The target was an enzyme related to lactoylglutathione lyase. Its binding site combined strands bearing methionine, tryptophan and glutamine side chains, a loop with a proline-isoleucine-proline stretch, and charged residues on nearby loops and a helix.

Target sequence: MTTTSITVQSIFASAAVSNFDEALIWYEKLMGRPADSKPIPGMAQWRNMSGAGLQVWKDDERAGNGIITIVVPELEVELERLSRQGLQLANKIEGDFGRVAQIFDCEGNRINLAEPPKRSANS

The binder was a 116-residue nanobody (VHH), starting from this sequence: EVQLVESGGGLVQPGRSLTLSCAASGFIISINAVGWYRQAPGKQRELVAAIAYRSIVYADSVKGRFTISRDNAKNSIYLQMNSLRPEDTALYYCAAVDLEGDARYWGQGTQVTVSS

In silico complex, binder last:
């Protein structure tokens, strides 16, 4: 078959940090589990999340400049879980696009937790 | 098939330099982690240098003397070794990690011997 676009197997989002060990603790709380692997020194990753992954990299030059959006089915479930882990949201924004909570890691990387609007358009 | 082929090893006097090369095929180094490890007789294999994206790591024993680099167009990795010491004598391996699959690949190794 002829393809007309990129054939994607997976996509990884990357967060750069300067204090790798401290960042790992934070991202384990965000993800609710330890990293799936640490293939080389200074890198950790969570894989196989609906064809996507998340990587945390030791990279002093780029630390804190990341923006990552994680789409979740129920934002309030995640926010309650994260509150129990001691993670505080910075902003919560709602509209026709759904709901978004913004959280910053220890380095200033911005994590958007986004809940899409409910499926009412099929009616 | 993934293949990593090292070259550039040899016998050199202390204080001299060598450049190791690693040619990769079946593996795209620009989007994966690559590095150099070494193993002296009777010792465990140890990391020398690794590069992935913009992140570079060196073993403390080689900092300031060794430089890892890659040429994405040639799909090749280099290790510039300056101010060589007898303690650098080892079999040097090129290594790569397919970060998407977390599979690790090794070359056959190239011998570096630093002796008077």
């Amino acid at each position: 078959m002829t393809t007309t676009s990129i054939t994607v197997q997976s996509i990884f989002a990357s967060a750069a940090v300067s204090n790798f060990d401290e960042a790992l603790i934070w991202y384990e709380k965000l993800m609710g589990r330890p990293a799936d692997s640490k293939p080389i020194p200074g890198m950790a990753q969570w894989r196989n999340m609906s064809g996507a992954g998340l990587q945390v990299w030791k990279d002093d030059e780029r630390a804190g400049n990341g923006i990552i959006t994680i789409v979740v089915p129920e934002l309030e479930v995640e926010l309650e879980r994260l509150s129990r882990q001691g993670l505080q949201l910075a902003n919560k924004i709602e509209g026709d696009f759904g709901r978004v909570a913004q959280i910053f890691d220890c380095e200033g990387n911005r994590i958007n937790l986004a809940e899409p609007p409910k499926r009412s358009a099929n009616s | 098939e993934v293949q990593l082929v090292e070259s550039g090893g040899g016998l050199v006097q202390p204080g001299r330099s060598l450049t190791l090369s690693c040619a990769a095929s079946g593996f795209i180094i620009s989007i994966n982690a690559v590095g150099w490890y070494r193993q002296a007789p009777g010792k465990q294999r140890e990391l020398v240098a690794a590069i992935a994206y913009r992140s570079i790591v060196y073993a403390d024993s080689v900092k300031g003397r060794f430089t890892i680099s890659r040429d994405n167009a040639k799909n090749s990795i280099y290790l510039q070794m300056n101010s060589l010491r007898p303690e650098d004598t080892a079999l040097y391996y090129c290594a790569a990690v397919d970060l998407e699959g977390d599979a690790r690949y090794w070359g056959q190794g190239t011998q570096v011997t630093v002796s008077s």

All structures and binding effects described here were inferred by computation, not observed in experiments. Residues are numbered sequentially along each chain, not by an antibody scheme.

In the starting model, the binder's CDR2 lay against target Trp57 and reached Lys58, Glu61 and Arg62. CDR3 covered target Pro39, Met43 and Gln45, while framework Leu47 rested on target Pro41. Each design was made from, and compared with, the current lead, the best-ranked sequence up to that point.

Once Asp102Arg was introduced, binding was expected to decrease relative to the starting design. The CDR3 aspartate had only grazed target Ser37, Pro39, Gln45 and Arg47. The variant could not be placed reliably, but a longer, positive side chain may have been repelled by target Arg47. Asp102 stayed.

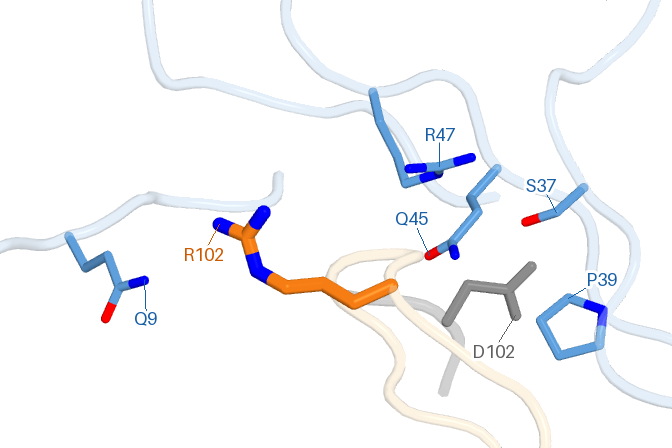
Asp102Arg, with the old side chain in gray, the new one in orange, and target Gln9, Ser37, Pro39, Gln45 and Arg47 in blue. In every panel, a dashed line is a polar contact in that particular model; the discussion ignores those that don't recur across predictions.

Gly101Ser was flagged for a predicted affinity gain. Serine, like glycine, made only marginal contact with target Arg47. The differences appeared in CDR2, where binder Tyr53 gained packing on target Met43 and a hydrogen bond to target Gln55, and binder Ala52 traded target Trp57 for Ile40. Serine allows fewer backbone conformations than glycine and may have altered how the binder sat. This design became the current lead.

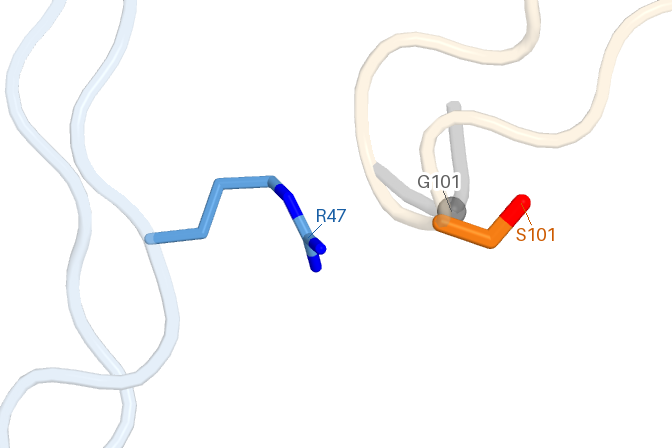
Gly101Ser beside target Arg47.

With Ile31Thr/Ser55Leu/Val97Ile applied, modelled binding was greatly enhanced. Binder Ser55 had touched target Trp57 and hydrogen-bonded to the backbone of Lys58. Leucine gave up that bond but spanned target Ile40, Gly42 and Trp57. Binder position 31 had no lasting contact before or after, position 97 stayed on target Pro39, and binder Asp102 lost its hydrogen bonds to target Ser37 and Gln45 and its packing on Arg47. Burial of nonpolar surface by Leu55 was a plausible source of the gain, although this design did not isolate it. All three replacements were carried forward.

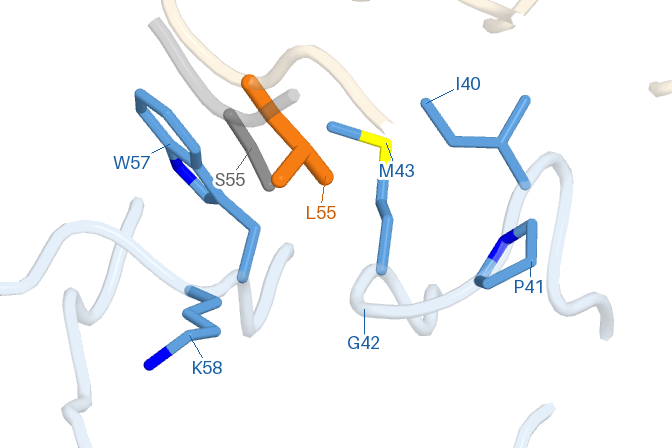
Ser55Leu among target Ile40, Pro41, Gly42, Met43, Trp57 and Lys58.

With Leu99Met/Asp102Arg, the binder was predicted to hold the target far less firmly. Methionine kept the backbone hydrogen bond to target Gln45 and the contact with Met43, but exchanged packing on target Pro39 and Gln45 for Trp57. Binder Arg102 reached the backbone of target Asp36 while bringing its positive charge near target Arg47. Binder Tyr53 also lost its packing on target Met43 and its bond to Gln55. Charge repulsion would fit both designs containing Arg102 so far, though methionine may have added to the cost. Neither replacement was kept.

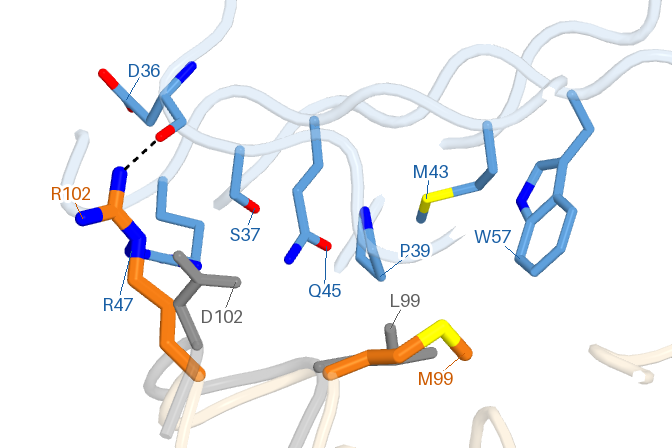
Leu99Met/Asp102Arg with target Asp36, Ser37, Pro39, Met43, Gln45, Arg47 and Trp57.

Once Ile97Leu/Arg104Val was in place, binding was expected to stay level with the current lead. Leucine lay on target Pro39 as isoleucine had, while valine lost the arginine's hydrogen bond to that proline's backbone. Binder Asp102 recovered its bonds to target Ser37 and Gln45 and its packing on Arg47, perhaps offsetting the loss. The current lead was unchanged.

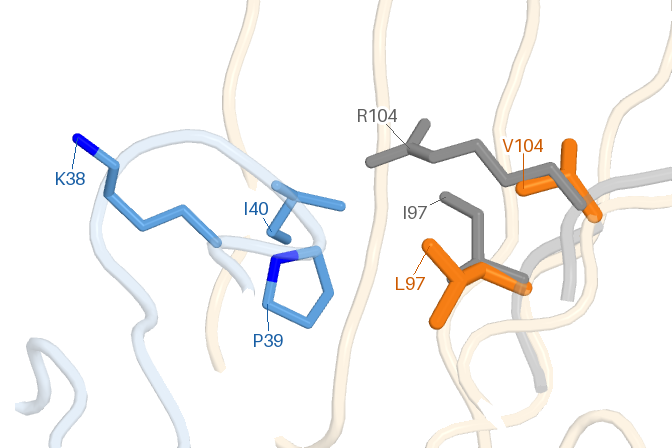
Ile97Leu/Arg104Val beside target Lys38, Pro39 and Ile40.

Ala50Tyr was flagged for a large predicted affinity loss. Both side chains touched target Ile40, but with tyrosine present, binder Ala52 shifted from target Ile40 and Met43 to Trp57, and binder Tyr53 came off target Met43. The ring probably needed more room than this position offered and displaced the rest of CDR2. Ala50 was retained.

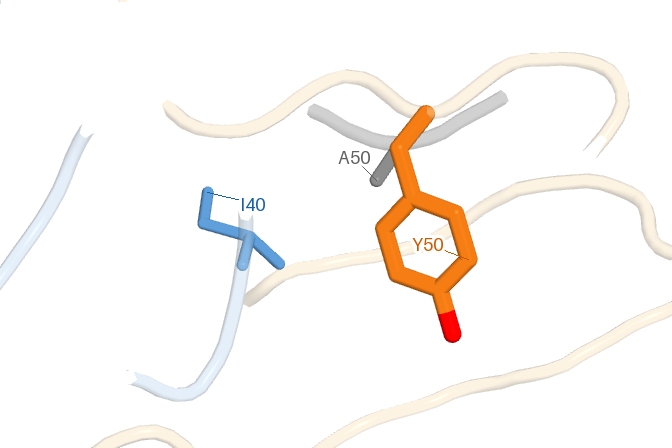
Ala50Tyr beside target Ile40.

With Tyr53Gly/Arg54Gly/Leu55Thr applied, computed binding was sharply reduced. Binder Tyr53 had lain against target Met43, Gln55 and Trp57 and hydrogen-bonded to the glutamine, while binder Arg54 had formed salt bridges with target Asp59 and Glu61. The two glycines merely brushed target Trp57, and of leucine's partners threonine kept only that tryptophan. Lost packing, lost charge pairing and a more flexible loop could all have contributed. The design was set aside.

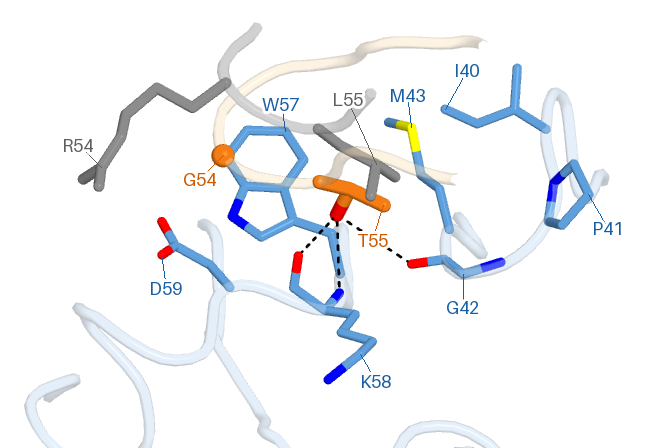
Leu55Thr and Arg54Gly with target Ile40, Gly42, Met43, Trp57, Lys58 and Asp59.

With Ile97Val, the binder held the target about as firmly in the model. Valine, one carbon smaller, still reached target Pro39, and binder Asp102 again regained its contacts with target Ser37, Gln45 and Arg47. This suggested that isoleucine had contributed little to the earlier gain from Ile31Thr/Ser55Leu/Val97Ile. The current lead stood.

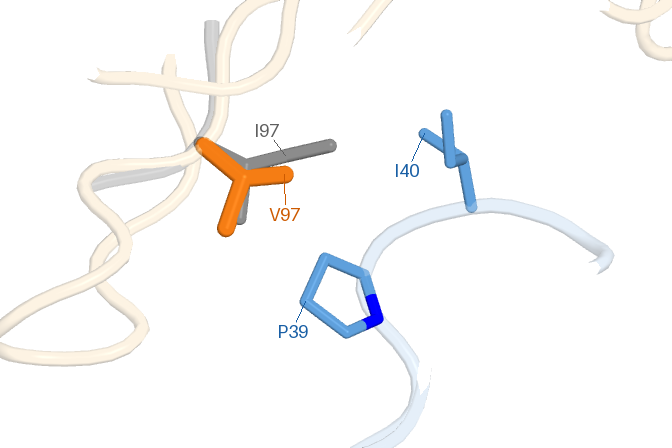
Ile97Val beside target Pro39 and Ile40.

Once Tyr53Gly/Leu55Thr was introduced, binding was expected to fall far below that of the current lead. Threonine touched target Ile40 and Trp57 and hydrogen-bonded to the backbone of Lys58, but glycine supplied almost none of tyrosine's contacts. Binder Ile97 also left target Pro39. Binder Arg54 was present this time, so keeping it was apparently not enough to make up for changes to both neighbours. The pair was dropped.

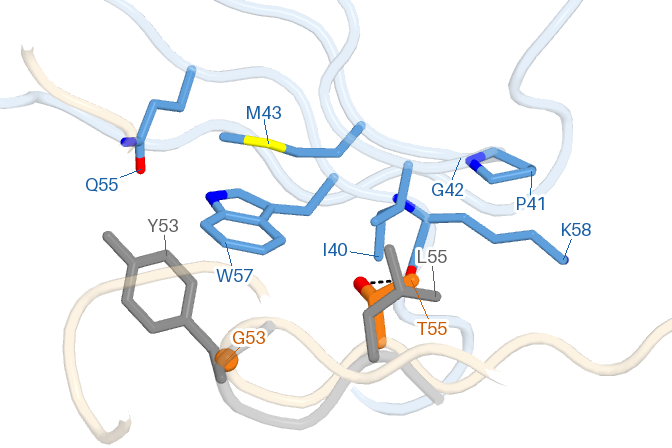
Tyr53Gly/Leu55Thr with target Ile40, Gly42, Met43, Gln55, Trp57 and Lys58.

Ala50Tyr/Tyr53Leu/Arg54Tyr was flagged for a large loss of computed affinity. No dependable binding arrangement emerged, so the new contacts were unknown. The design repeated the tyrosine at binder position 50, already costly alone, and removed the groups that had bonded to target Gln55, Asp59 and Glu61. Their separate effects could not be distinguished, and none of the replacements was kept.

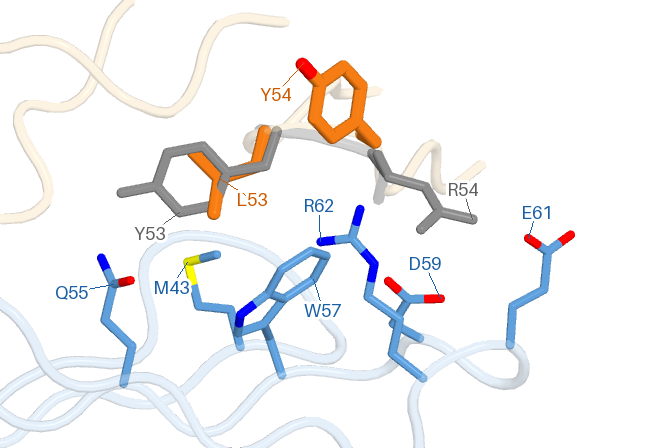
Tyr53Leu and Arg54Tyr, overlaid on the earlier design's pose, with target Met43, Gln55, Trp57, Asp59, Glu61 and Arg62.

With Val57Ala/Ser101Thr applied, predicted binding was roughly maintained. Alanine still met target Pro41, threonine remained at the fringe of target Arg47, and binder Leu55 added a contact with target Met43. Both positions seemed to tolerate a modest change in size, but the design did not displace the current lead.

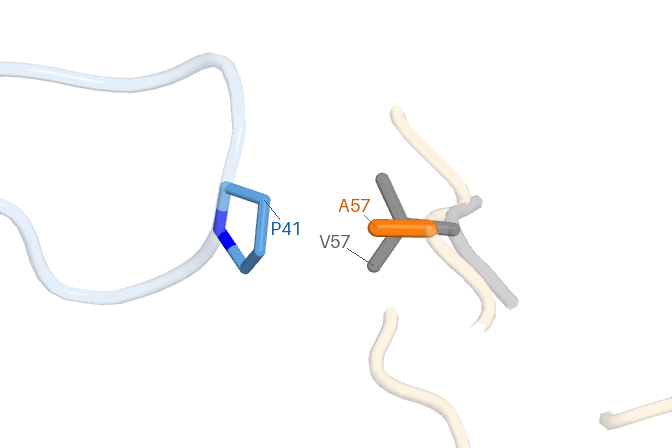
Val57Ala beside target Pro41.

With Ile97Val/Arg104Asn, the binder was predicted to hold the target more firmly. Valine stayed on target Pro39, whereas asparagine lost the bond to its backbone and found no steady partner. Binder Asp102 regained its bonds to target Ser37 and Gln45 and its packing on Arg47, and binder Leu99 stopped packing on target Gln45. Since Ile97Val alone had been neutral, the gain pointed to Asn104, at least alongside valine. The contacts did not explain it, because the same Asp102 interactions had appeared in designs that stayed level. Both replacements entered the current lead.

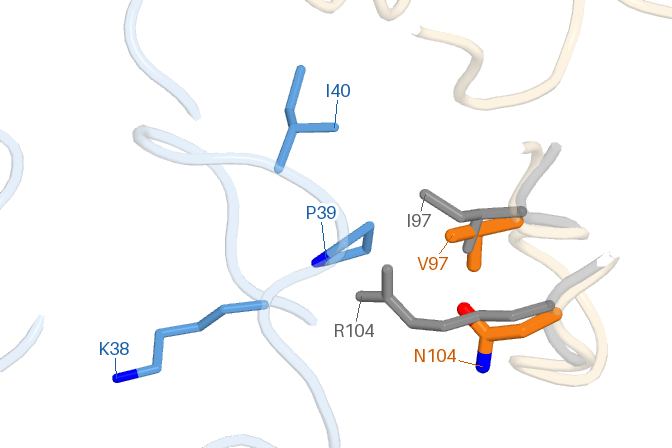
Ile97Val/Arg104Asn beside target Lys38, Pro39 and Ile40.

Once Ser101Thr was made on its own, binding was expected to remain about level with the current lead. Either residue only skimmed target Arg47, so the extra methyl group apparently had little to rest against. Binder Glu100 picked up a contact with target Phe12, without a clear benefit. Ser101 stayed.

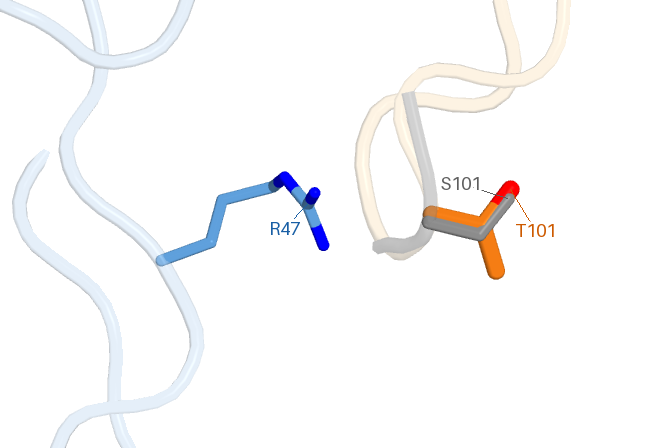
Ser101Thr beside target Arg47.

Tyr53Trp/Arg54His/Leu55Tyr was flagged for a steep drop in predicted affinity. All three original side chains had gathered around target Trp57, and the variant could not be positioned with confidence. Larger rings at binder positions 53 and 55 may have crowded the patch, while histidine, shorter than arginine and mostly neutral, would be a poorer partner for target Asp59 and Glu61. The design was not carried forward.

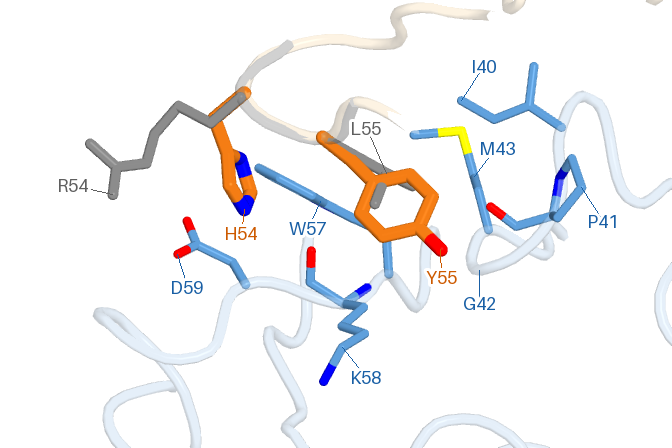
Arg54His and Leu55Tyr, overlaid on the earlier design's pose, with target Ile40, Gly42, Met43, Trp57, Lys58 and Asp59.

With Leu55Asp applied, modelled binding was greatly reduced. Leucine had covered target Ile40, Gly42 and Trp57, whereas the aspartate variant had no trustworthy placement. Burying a carboxylate there would strip away its water without supplying a countercharge. This single replacement supported a preference for nonpolar character at the position, and Leu55 was retained.

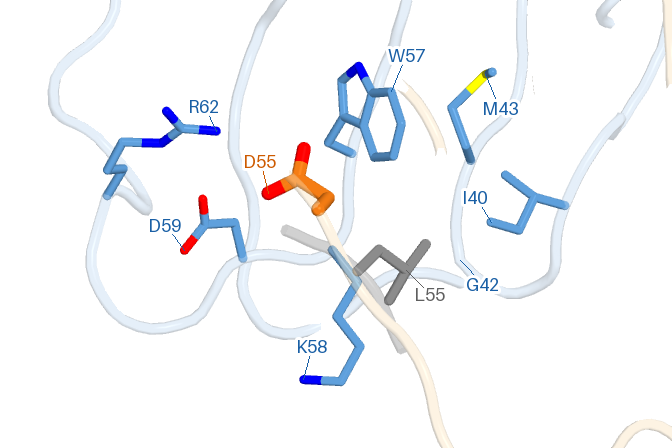
Leu55Asp with target Ile40, Gly42, Met43, Trp57, Lys58, Asp59 and Arg62.

With Tyr53Ile/Leu99Thr/Asp102Tyr, the binder was computed to hold the target much less firmly. In the current lead, Asp102 had a salt bridge to target Arg47 as well as its hydrogen bonds, and tyrosine could not supply that charge. Isoleucine lacked the hydroxyl that could bond to target Gln55, and threonine offered less reach toward target Pro39 and Met43. Both binding loops may have suffered, though the model was too uncertain to show new contacts. The current lead was kept.

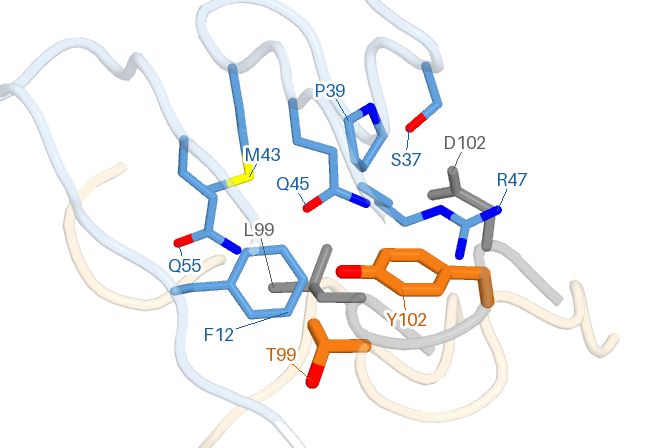
Leu99Thr and Asp102Tyr, overlaid on the earlier design's pose, with target Phe12, Ser37, Pro39, Met43, Gln45, Arg47 and Gln55.

Once Tyr53Leu was introduced alone, binding was expected to decrease relative to the current lead. Leucine still leaned on target Trp57 but lost Met43 and Gln55, including the hydrogen bond. Binder Leu55 gained a contact with target Lys58, which did not make up the difference. The position seemed to benefit from tyrosine's reach and polar tip as well as its nonpolar surface, and Tyr53 stayed.

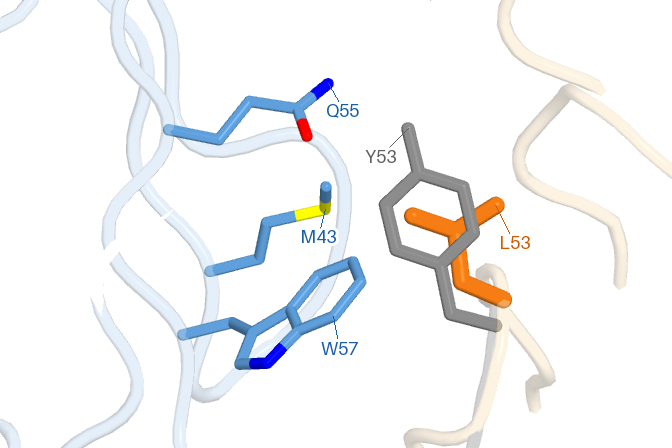
Tyr53Leu with target Met43, Gln55 and Trp57.

Tyr53Ala/Arg54Lys/Leu99Asp was flagged for a large loss of modelled affinity. The variant found no convincing placement on the target. Lysine preserved the positive charge at binder position 54, but alanine removed the neighbouring ring, and aspartate put a charge where leucine had covered target Pro39 and Met43. Any of the three could have contributed, and none was adopted.

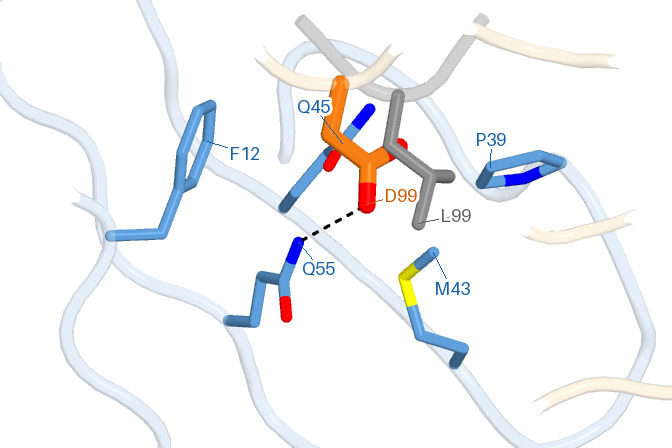
Leu99Asp with target Phe12, Pro39, Met43, Gln45 and Gln55.

With Leu55Gly/Leu99Asn applied, predicted binding was again much reduced. One leucine had covered target Ile40, Gly42 and Trp57, and the other target Pro39 and Met43. New contacts could not be assigned reliably, but deleting one side chain and making the other polar probably took hydrophobic packing from both loops. Both leucines were retained.

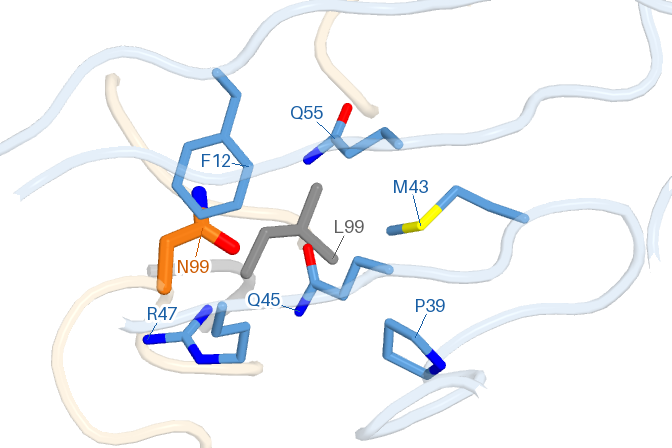
Leu99Asn with target Phe12, Pro39, Met43, Gln45, Arg47 and Gln55.

The best design overall was the one produced by Ile97Val/Arg104Asn. It differed from the start by Ile31Thr/Ser55Leu/Gly101Ser/Arg104Asn, position 97 having returned to valine. Its predicted binding ranked far above that of the starting design, and its interface was modelled with moderate confidence.

Final sequence: EVQLVESGGGLVQPGRSLTLSCAASGFIISTNAVGWYRQAPGKQRELVAAIAYRLIVYADSVKGRFTISRDNAKNSIYLQMNSLRPEDTALYYCAAVDLESDANYWGQGTQVTVSS

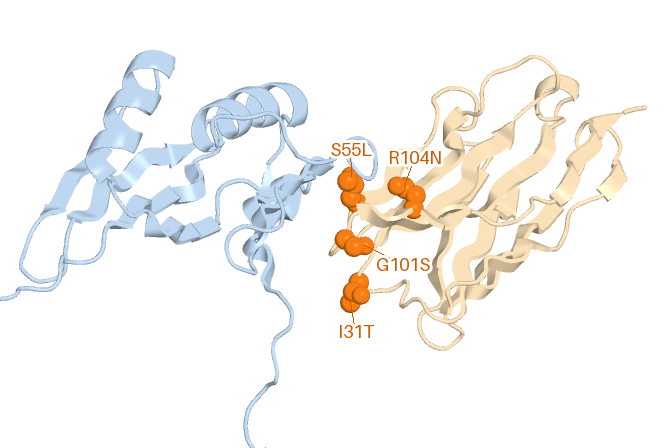
The whole final complex, with the target in pale blue, the binder in pale orange and the side chains that differ from the start as orange spheres.

The predictions favored a binder that covered the target's nonpolar patch of Pro39, Ile40, Met43 and Trp57 and paired with the polar groups around it. In CDR2, that meant a small residue at position 50, tyrosine at 53 to combine packing with a hydrogen bond to target Gln55, and leucine at 55 to span target Ile40 and Trp57. In CDR3, it meant aspartate at 102, facing target Ser37, Gln45 and Arg47. Binder Arg54, paired with target Asp59 and Glu61, and binder Leu99, on target Pro39 and Met43, also looked worth keeping, although neither was ever replaced alone.

Elsewhere on the binder, the predictions allowed more freedom. Position 97 accepted valine, isoleucine or leucine in the combinations tried, and position 57 accepted alanine. Serine ranked above glycine at 101, with threonine about equal to serine, and asparagine was favored at 104 despite having no steady contact. The predictions went against bulk at 50, a shorter side chain at 53, negative charge at 55 and positive charge at 102. They also went strongly against combinations that stripped positions 53 to 55 of their packing, filled all three with rings, or made position 99 polar.